# Mutating a minibinder against the FliG C-terminal domain-containing protein

The target is the flagellar motor switch protein FliG C-terminal domain-containing protein from Sphingomonadales.

Target sequence: MPPAPAAPAVLPVTLDYEDDRIPSSAKARIRRILAGLLEVENALLREDMPNFSRVDIDQMREQHLPKLVKSYIDIPEAHRAEIFRKTGKSASFILDDSLDQMQTRVDTILRSLAQKDIETFTNNTKFVGERYSSNNPFD

Starting binder sequence: ESIAVKTVKNIIAELKSILKTVKKSLKEKIASGASSEEINSDKQLIKRIKISIKENERKLKELKEAEARQ

A model of the two together, with the target as the first chain:
Amino acid sequence: MPPAPAAPAVLPVTLDYEDDRIPSSAKARIRRILAGLLEVENALLREDMPNFSRVDIDQMREQHLPKLVKSYIDIPEAHRAEIFRKTGKSASFILDDSLDQMQTRVDTILRSLAQKDIETFTNNTKFVGERYSSNNPFD
Amino acid sequence: ESIAVKTVKNIIAELKSILKTVKKSLKEKIASGASSEEINSDKQLIKRIKISIKENERKLKELKEAEARQ
Repeated sequence: MPPAPAAPAVLPVTLDYEDDRIPSSAKARIRRILAGLLEVENALLREDMPNFSRVDIDQMREQHLPKLVKSYIDIPEAHRAEIFRKTGKSASFILDDSLDQMQTRVDTILRSLAQKDIETFTNNTKFVGERYSSNNPFD
Repeated sequence: ESIAVKTVKNIIAELKSILKTVKKSLKEKIASGASSEEINSDKQLIKRIKISIKENERKLKELKEAEARQ
């Protein structure tokens, strides 16, 4: 008889991003990241194909973003001085900087999707020009 | 209020809270007879925090002035 299956898969981290312990500057950044992730998700639906960017946005939304924010909330007050001693930066600065890095990744994905849209349109205009213009040698 | 102003305001508030905590810890270390090395380390940290607060207060003033002109 085979052994019991392994423990259940890791559940997504959930967090209330309007928690009062989250600084207002971080809340603003989180809202912007979430809006960008939705935009990426909607763009990926139009492609109707597997895309490694979908794995990245799913991991960011379900794991990386909530884990980052929760780790900040969980910092005991006594430990904030030690963070500044070691890094020269406050915990809230480090949080906002990390959120900026996530936003940069979202922006990079959005730029890539926009470039693909431009290439698709450009290729279609070339096809129309080749098929229907007076210069088409196969007309 | 812009994200830039919010960011600097939050940094200042956090640094002031840390300063209060380190000053309290320093007072307790002196009363308990901690080593001069531990005491001087906290004194140097207090100086660094105060410098960072002043730098961020200057940045906040500059940001508010720049945004008021827009």

All structures and binding outcomes here are computed predictions, not laboratory measurements.

## Trial 1: lysine in place of Glu14

Problem: Binder Glu14, on helix 1, forms a salt bridge with target Arg80 and hydrogen bonds to target Ser90, Ser92 and the backbone of Ala91 and Ser92. What does lysine do here?

Solution: Predicted binding is greatly reduced, and no reliable pose emerges. A site offering arginine and backbone amides probably suits a carboxylate far better than a positive charge.

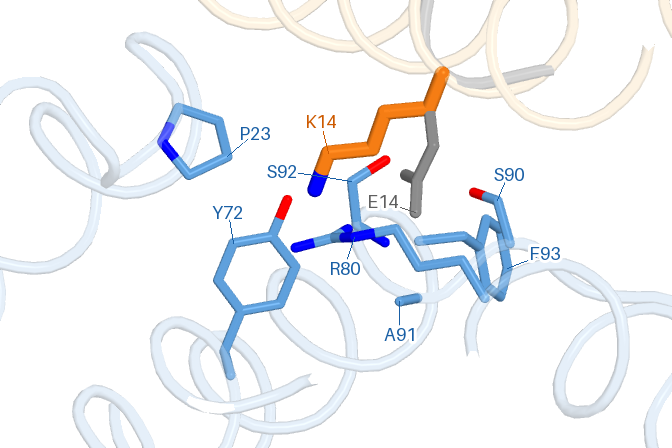
Lysine in place of Glu14, overlaid on the parent pose near target Arg80 and Ser92, with the old side chain gray, the new one orange and target residues blue. The close-ups each come from a single predicted structure, whose polar contacts are dashed; some don't hold up in repeat predictions, and the text doesn't count them.

## Trial 2: methionine in place of Ser52

Problem: Binder Ser52, on helix 2, rests against target Phe84. How does a longer, nonpolar methionine fare?

Solution: The modelled interaction gets weaker. Methionine still meets Phe84, but binder Asn10 trades hydrogen bonds with target Ser24 and Ser25 for one with Ser92, and binder Ile11 leaves target Phe93. The added bulk may shift the binder.

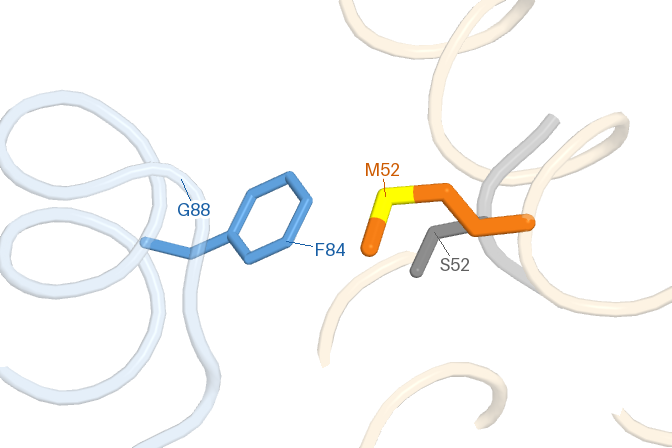
Methionine in place of Ser52, beside target Phe84 and Gly88.

## Trial 3: aspartate in place of Arg48

Problem: Binder Arg48, on helix 2, only grazes target Phe84, Arg85 and Gly88. Does reversing its charge matter?

Solution: Predicted binding is essentially unchanged, and the mutation is not kept. Aspartate just brushes Phe84, suggesting that this position is too peripheral for charge to count.

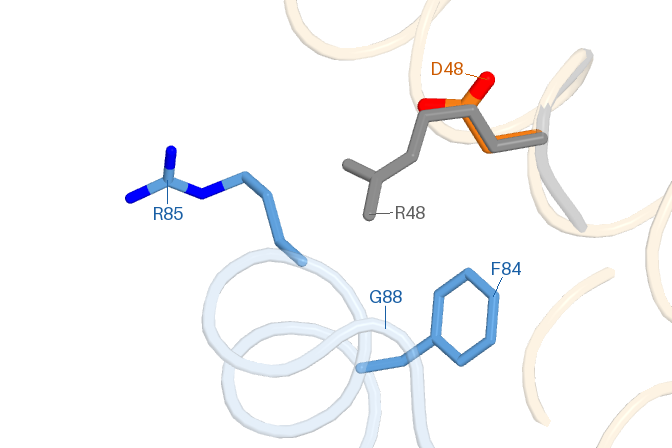
Aspartate in place of Arg48, near target Phe84 and Arg85.

## Trial 4: tyrosine in place of Asn10, alanine in place of Val22, arginine in place of Ser52

Problem: Binder Asn10 touches target Pro23 and hydrogen-bonds to Ser24 and Ser25. Binder Val22 skims target Ala81, and Ser52 meets target Phe84. What follows from changing all three?

Solution: The calculation strongly disfavors the set and cannot place the binder with confidence. Crowding at position 10 or 52 is plausible, but no mutation is isolated.

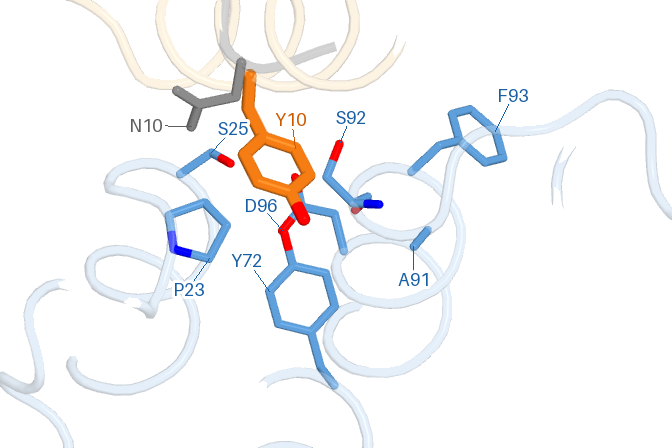
Tyrosine in place of Asn10, overlaid on the parent pose near target Pro23 and Ser25.

## Trial 5: phenylalanine in place of Ile18

Problem: Binder Ile18, on helix 1, lies against target Arg80 and Ala81. How does an aromatic ring compare?

Solution: It is predicted to impair binding severely. No dependable pose is found, so poor room for the ring is only a possible explanation.

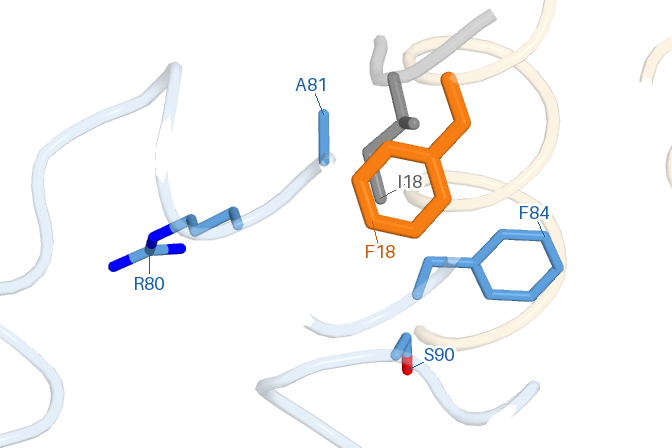
Phenylalanine in place of Ile18, near target Arg80, Ala81 and Phe84.

## Trial 6: tyrosine in place of Ile3, leucine in place of Glu14, lysine in place of Ile18

Problem: Binder Ile3 contacts target Ala28 and Arg29, while Glu14 and Ile18 both engage target Arg80. What do these helix 1 mutations do?

Solution: The modelled interaction gets much weaker, with no settled pose. Leucine cannot make glutamate's polar bonds, and lysine may repel Arg80, though the three effects cannot be separated.

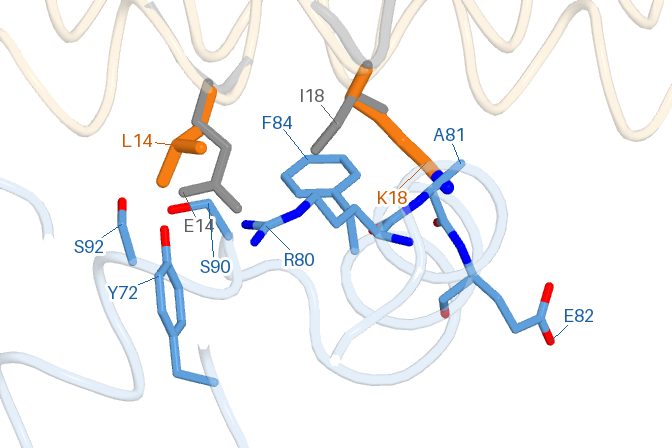
Leucine in place of Glu14 and lysine in place of Ile18, overlaid on the parent pose near target Arg80 and Ala81.

## Trial 7: glutamine in place of Glu14, alanine in place of Ser41 and Arg48

Problem: Binder Glu14 pairs with target Arg80. Binder Ser41 hydrogen-bonds to target Arg85, which binder Arg48 lightly touches. How does this combination fare?

Solution: Predicted binding falls sharply, and the binder's placement is uncertain. Glutamine keeps glutamate's shape without its charge, so losing the salt bridge is a likely cause, although the alanines may contribute.

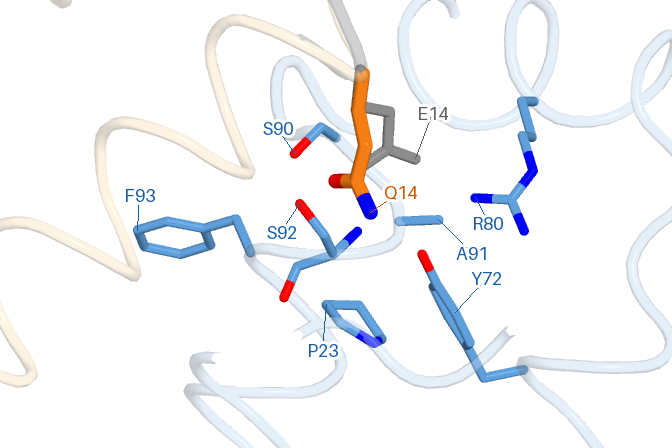
Glutamine in place of Glu14, overlaid on the parent pose near target Arg80 and Ser92.

## Trial 8: alanine in place of Ser32

Problem: Binder Ser32, on helix 1, has no lasting target contact. Does helix-favoring alanine make a difference?

Solution: The calculation shows no clear preference, and serine stays. Alanine also sits away from the target, which probably explains why.

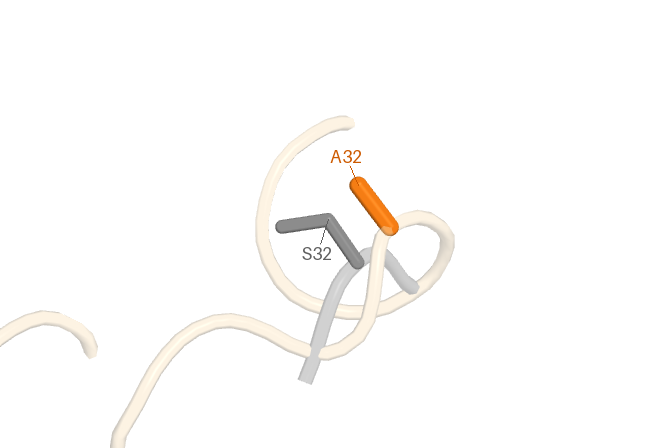
Alanine in place of Ser32, with no target residue close enough to draw.

## Trial 9: tryptophan in place of Glu14, glutamate in place of Leu15, valine in place of Ile49

Problem: Binder Glu14 bonds with target Arg80 and Ser92, while binder Leu15 and Ile49 pack against target Phe84. What is the result?

Solution: These mutations are predicted to impair binding greatly, leaving no trustworthy pose. They probably disturb both the polar site and the nonpolar cover over Phe84.

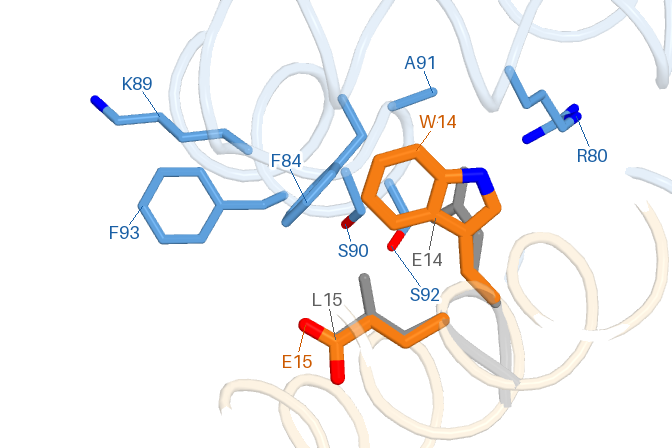
Tryptophan in place of Glu14 and glutamate in place of Leu15, overlaid on the parent pose near target Arg80 and Phe84.

## Trial 10: tyrosine in place of Thr21

Problem: Binder Thr21, on helix 1, scarcely reaches target Glu77. What happens with tyrosine?

Solution: Predicted binding is improved, and this variant becomes the parent sequence. Tyr21 packs against target Glu77 and Ala78, so the larger side chain apparently covers helical surface that threonine leaves open.

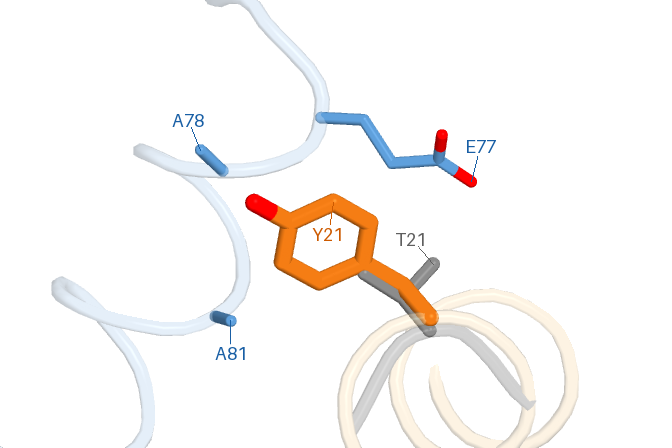
Tyrosine in place of Thr21, beside target Glu77, Ala78 and Ala81.

## Trial 11: leucine in place of Lys6, serine in place of Asn10, threonine in place of Ile11

Problem: On helix 1, binder Lys6 lies against target Ser24 and Ser25, binder Asn10 hydrogen-bonds to both, and Ile11 contacts target Phe93. How do the replacements compare?

Solution: The modelled interaction gets stronger, and all three mutations join Tyr21 in the parent sequence. Leu6 packs against target Ser25, Ser10 hydrogen-bonds to that serine's side chain and backbone, and Thr11 makes only glancing contacts. Binder Glu14 exchanges its hydrogen bond to target Ser90 for one to Tyr72. Smaller side chains may let the helix seat better, but the credit belongs to the set.

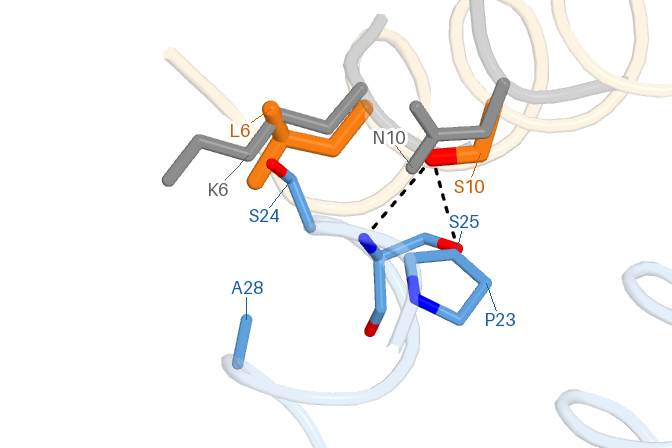
Serine in place of Asn10 and leucine in place of Lys6, near target Ser24 and Ser25.

## Trial 12: phenylalanine in place of Ile18

Problem: Binder Ile18 still touches target Arg80 and Ala81. How does phenylalanine fare in the current parent sequence?

Solution: It is again strongly disfavored by the calculation. The ring keeps those contacts and adds target Phe84, but binder Glu14 loses target Tyr72 and binder Ser52 loses Phe84. Accommodating the ring seems to displace other parts of the interface.

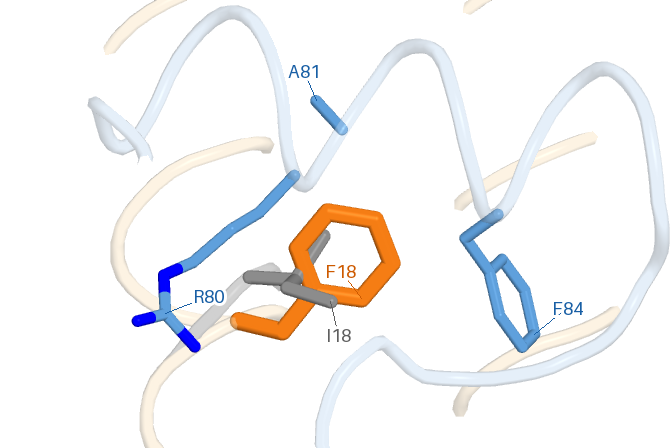
Phenylalanine in place of Ile18, beside target Arg80, Ala81 and Phe84.

## Trial 13: leucine in place of Ile3, glutamine in place of Glu14, methionine in place of Ser41

Problem: Binder Ile3 meets target Ala28 and Arg29, Glu14 bonds with target Tyr72, Arg80, Ala91 and Ser92, and Ser41 bonds with target Arg85. What do these mutations do?

Solution: Predicted binding is much reduced, and no convincing pose remains. As in Trial 7, removing the charge at position 14 is the leading suspect, though it is not tested alone.

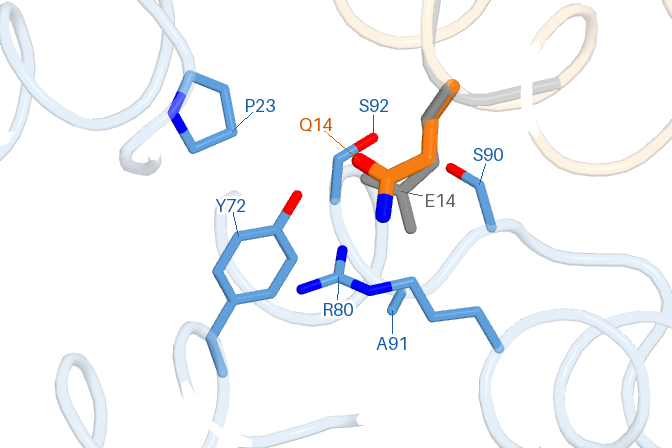
Glutamine in place of Glu14, overlaid on the parent pose near target Tyr72 and Arg80.

## Trial 14: arginine in place of Ser10, phenylalanine in place of Tyr21, lysine in place of Ser41

Problem: Binder Ser10 and Ser41 hydrogen-bond to target Ser25 and Arg85 respectively, and Tyr21 now covers target Glu77, Ala78 and Ala81. What is the combined effect?

Solution: The modelled interaction gets far weaker. Phe21 preserves the packing, but Arg10 loses the Ser25 bonds and approaches target Arg80, while Lys41 hardly contacts Arg85. Binder Glu14 also loses target Tyr72. Lost hydrogen bonds and repulsion between positive charges are likely causes.

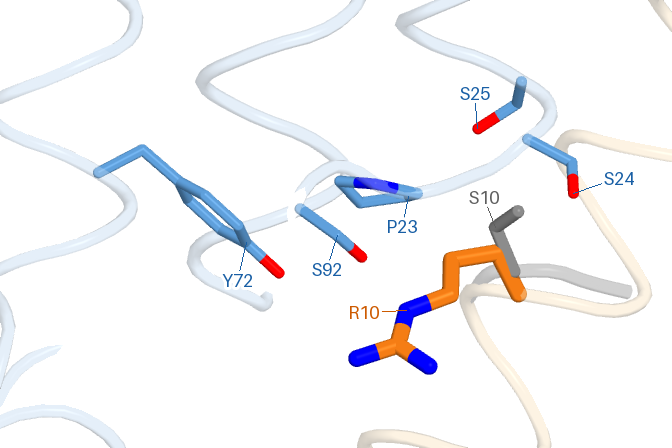
Arginine in place of Ser10, near target Pro23, Ser25 and Tyr72.

## Trial 15: serine in place of Ile18, isoleucine in place of Arg48, phenylalanine in place of Ser52

Problem: Binder Ile18 contacts target Arg80 and Ala81, Arg48 now hydrogen-bonds to the backbone of target Arg85, and Ser52 touches target Phe84. How does this set compare?

Solution: It is predicted to impair binding. Ile48 and Phe52 both lie against Phe84, and binder Ser17 gains a hydrogen bond to target Glu77, but Ser18 retains only Ala81. Reduced packing at position 18 or bulk at 52 may outweigh the gains.

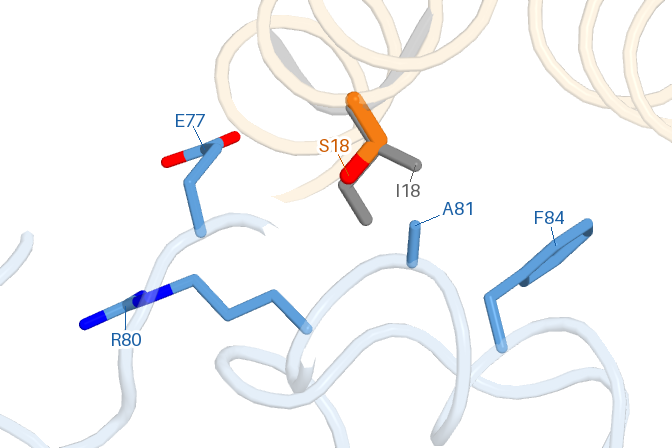
Serine in place of Ile18, near target Glu77, Arg80 and Ala81.

## Trial 16: serine in place of Arg48

Problem: Binder Arg48 reaches the backbone of target Arg85. What happens with a short serine?

Solution: Predicted binding stays about the same, and arginine is retained. Serine loses the hydrogen bond and only grazes target Phe84, suggesting that the bond contributes little.

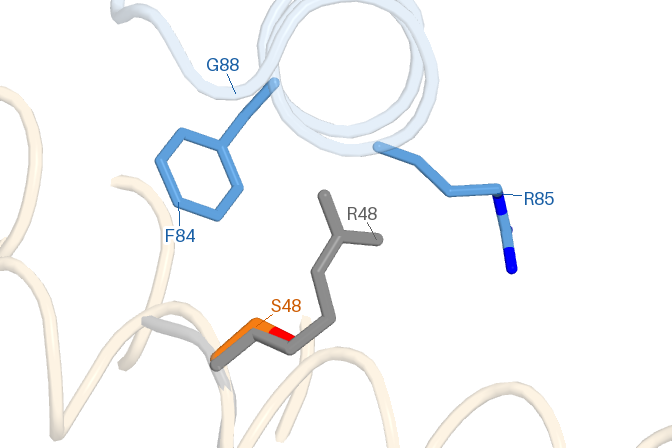
Serine in place of Arg48, near target Phe84 and Arg85.

## Trial 17: threonine in place of Ile18, asparagine in place of Tyr21, alanine in place of Ser52

Problem: Binder Ile18 and Tyr21 together cover target Glu77, Ala78, Arg80 and Ala81, and Ser52 meets target Phe84. How do three smaller residues fare?

Solution: The modelled interaction is about as strong as before, and the parent sequence stands. Thr18 touches Ala81, Asn21 hydrogen-bonds to Glu77, and Ala52 still meets Phe84. The new bond, with added packing by binder Leu15 and Arg48, may offset the lost coverage.

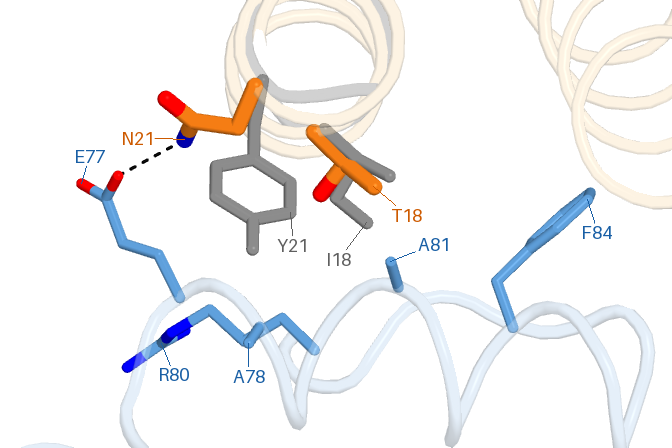
Asparagine in place of Tyr21 and threonine in place of Ile18, near target Glu77 and Ala81.

## Trial 18: phenylalanine in place of Thr7, isoleucine in place of Leu15, valine in place of Ile18

Problem: Binder Thr7 hydrogen-bonds to target Arg29, Leu15 contacts target Phe84, and Ile18 contacts target Arg80 and Ala81. What do these nonpolar replacements do?

Solution: The calculation disfavors them by a wide margin. Ile15 and Val18 keep the same partners, but Phe7 leaves Arg29 for target Phe93 and Asp96, and binder Ser10 loses its bonds to target Ser25. The ring may push this end of helix 1 out of position, although its effect is not isolated.

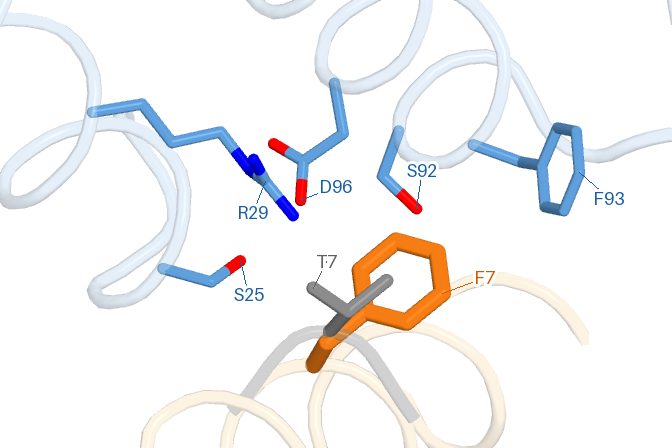
Phenylalanine in place of Thr7, near target Arg29, Phe93 and Asp96.

## Trial 19: lysine in place of Asp42

Problem: Binder Asp42, on helix 2, forms a salt bridge with target Arg85. What does charge reversal do here?

Solution: Predicted binding is roughly unchanged, and aspartate stays. Lysine makes no persistent target contact. It may simply turn toward solvent, and this salt bridge appears dispensable.

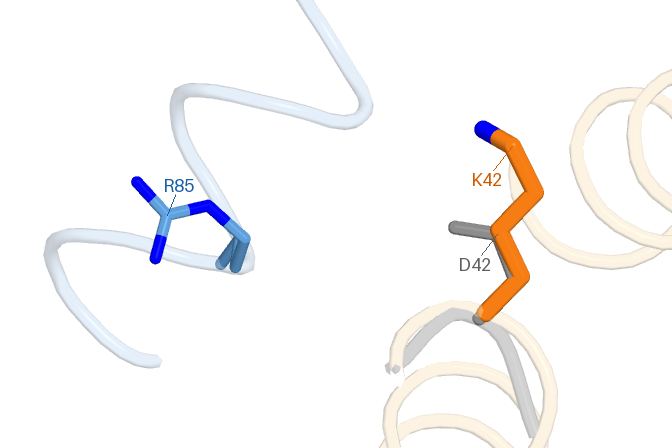
Lysine in place of Asp42, with target Arg85.

## The final design and what the target favors

The best design carries the mutations from Trials 10 and 11: tyrosine in place of Thr21, leucine in place of Lys6, serine in place of Asn10 and threonine in place of Ile11. Its predicted binding is improved over the start, and its interface is modelled with confidence.

Final binder sequence: ESIAVLTVKSTIAELKSILKYVKKSLKEKIASGASSEEINSDKQLIKRIKISIKENERKLKELKEAEARQ

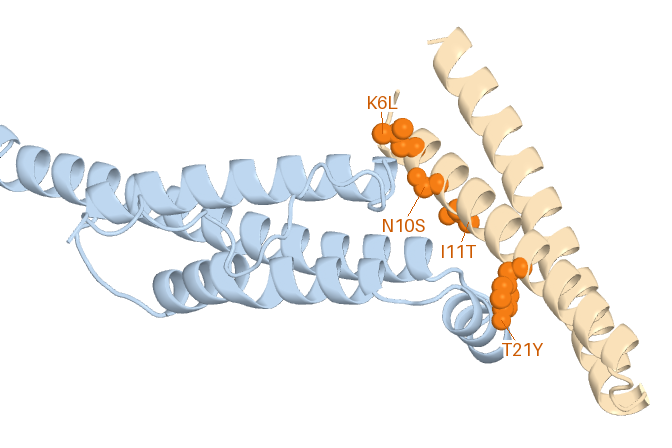
The final complex, with the target pale blue, the binder pale orange and side chains that differ from the start as orange spheres.

Above all, the predictions favor glutamate at binder position 14, bonded to target Arg80, Tyr72, Ser92 and the nearby backbone. Every variant lacking it is strongly disfavored. Along helix 1, they favor Leu6, Ser10 and Thr11 as a group, Thr7 by target Arg29, a modestly sized residue such as isoleucine at 18, and tyrosine at 21 against target Glu77 and Ala78. Threonine at 18 with asparagine at 21 and alanine at 52 is a comparable alternative.

The best model also keeps nonpolar binder Leu15, Leu45 and Ile49 around target Phe84, and Ser41 bonded to target Arg85, though none is tested alone. Binder positions 32, 42 and 48 tolerate the single mutations tried. The predictions argue against phenylalanine at 18, bulk at 52 and, on the evidence of combined mutations only, large side chains at 7 and 10.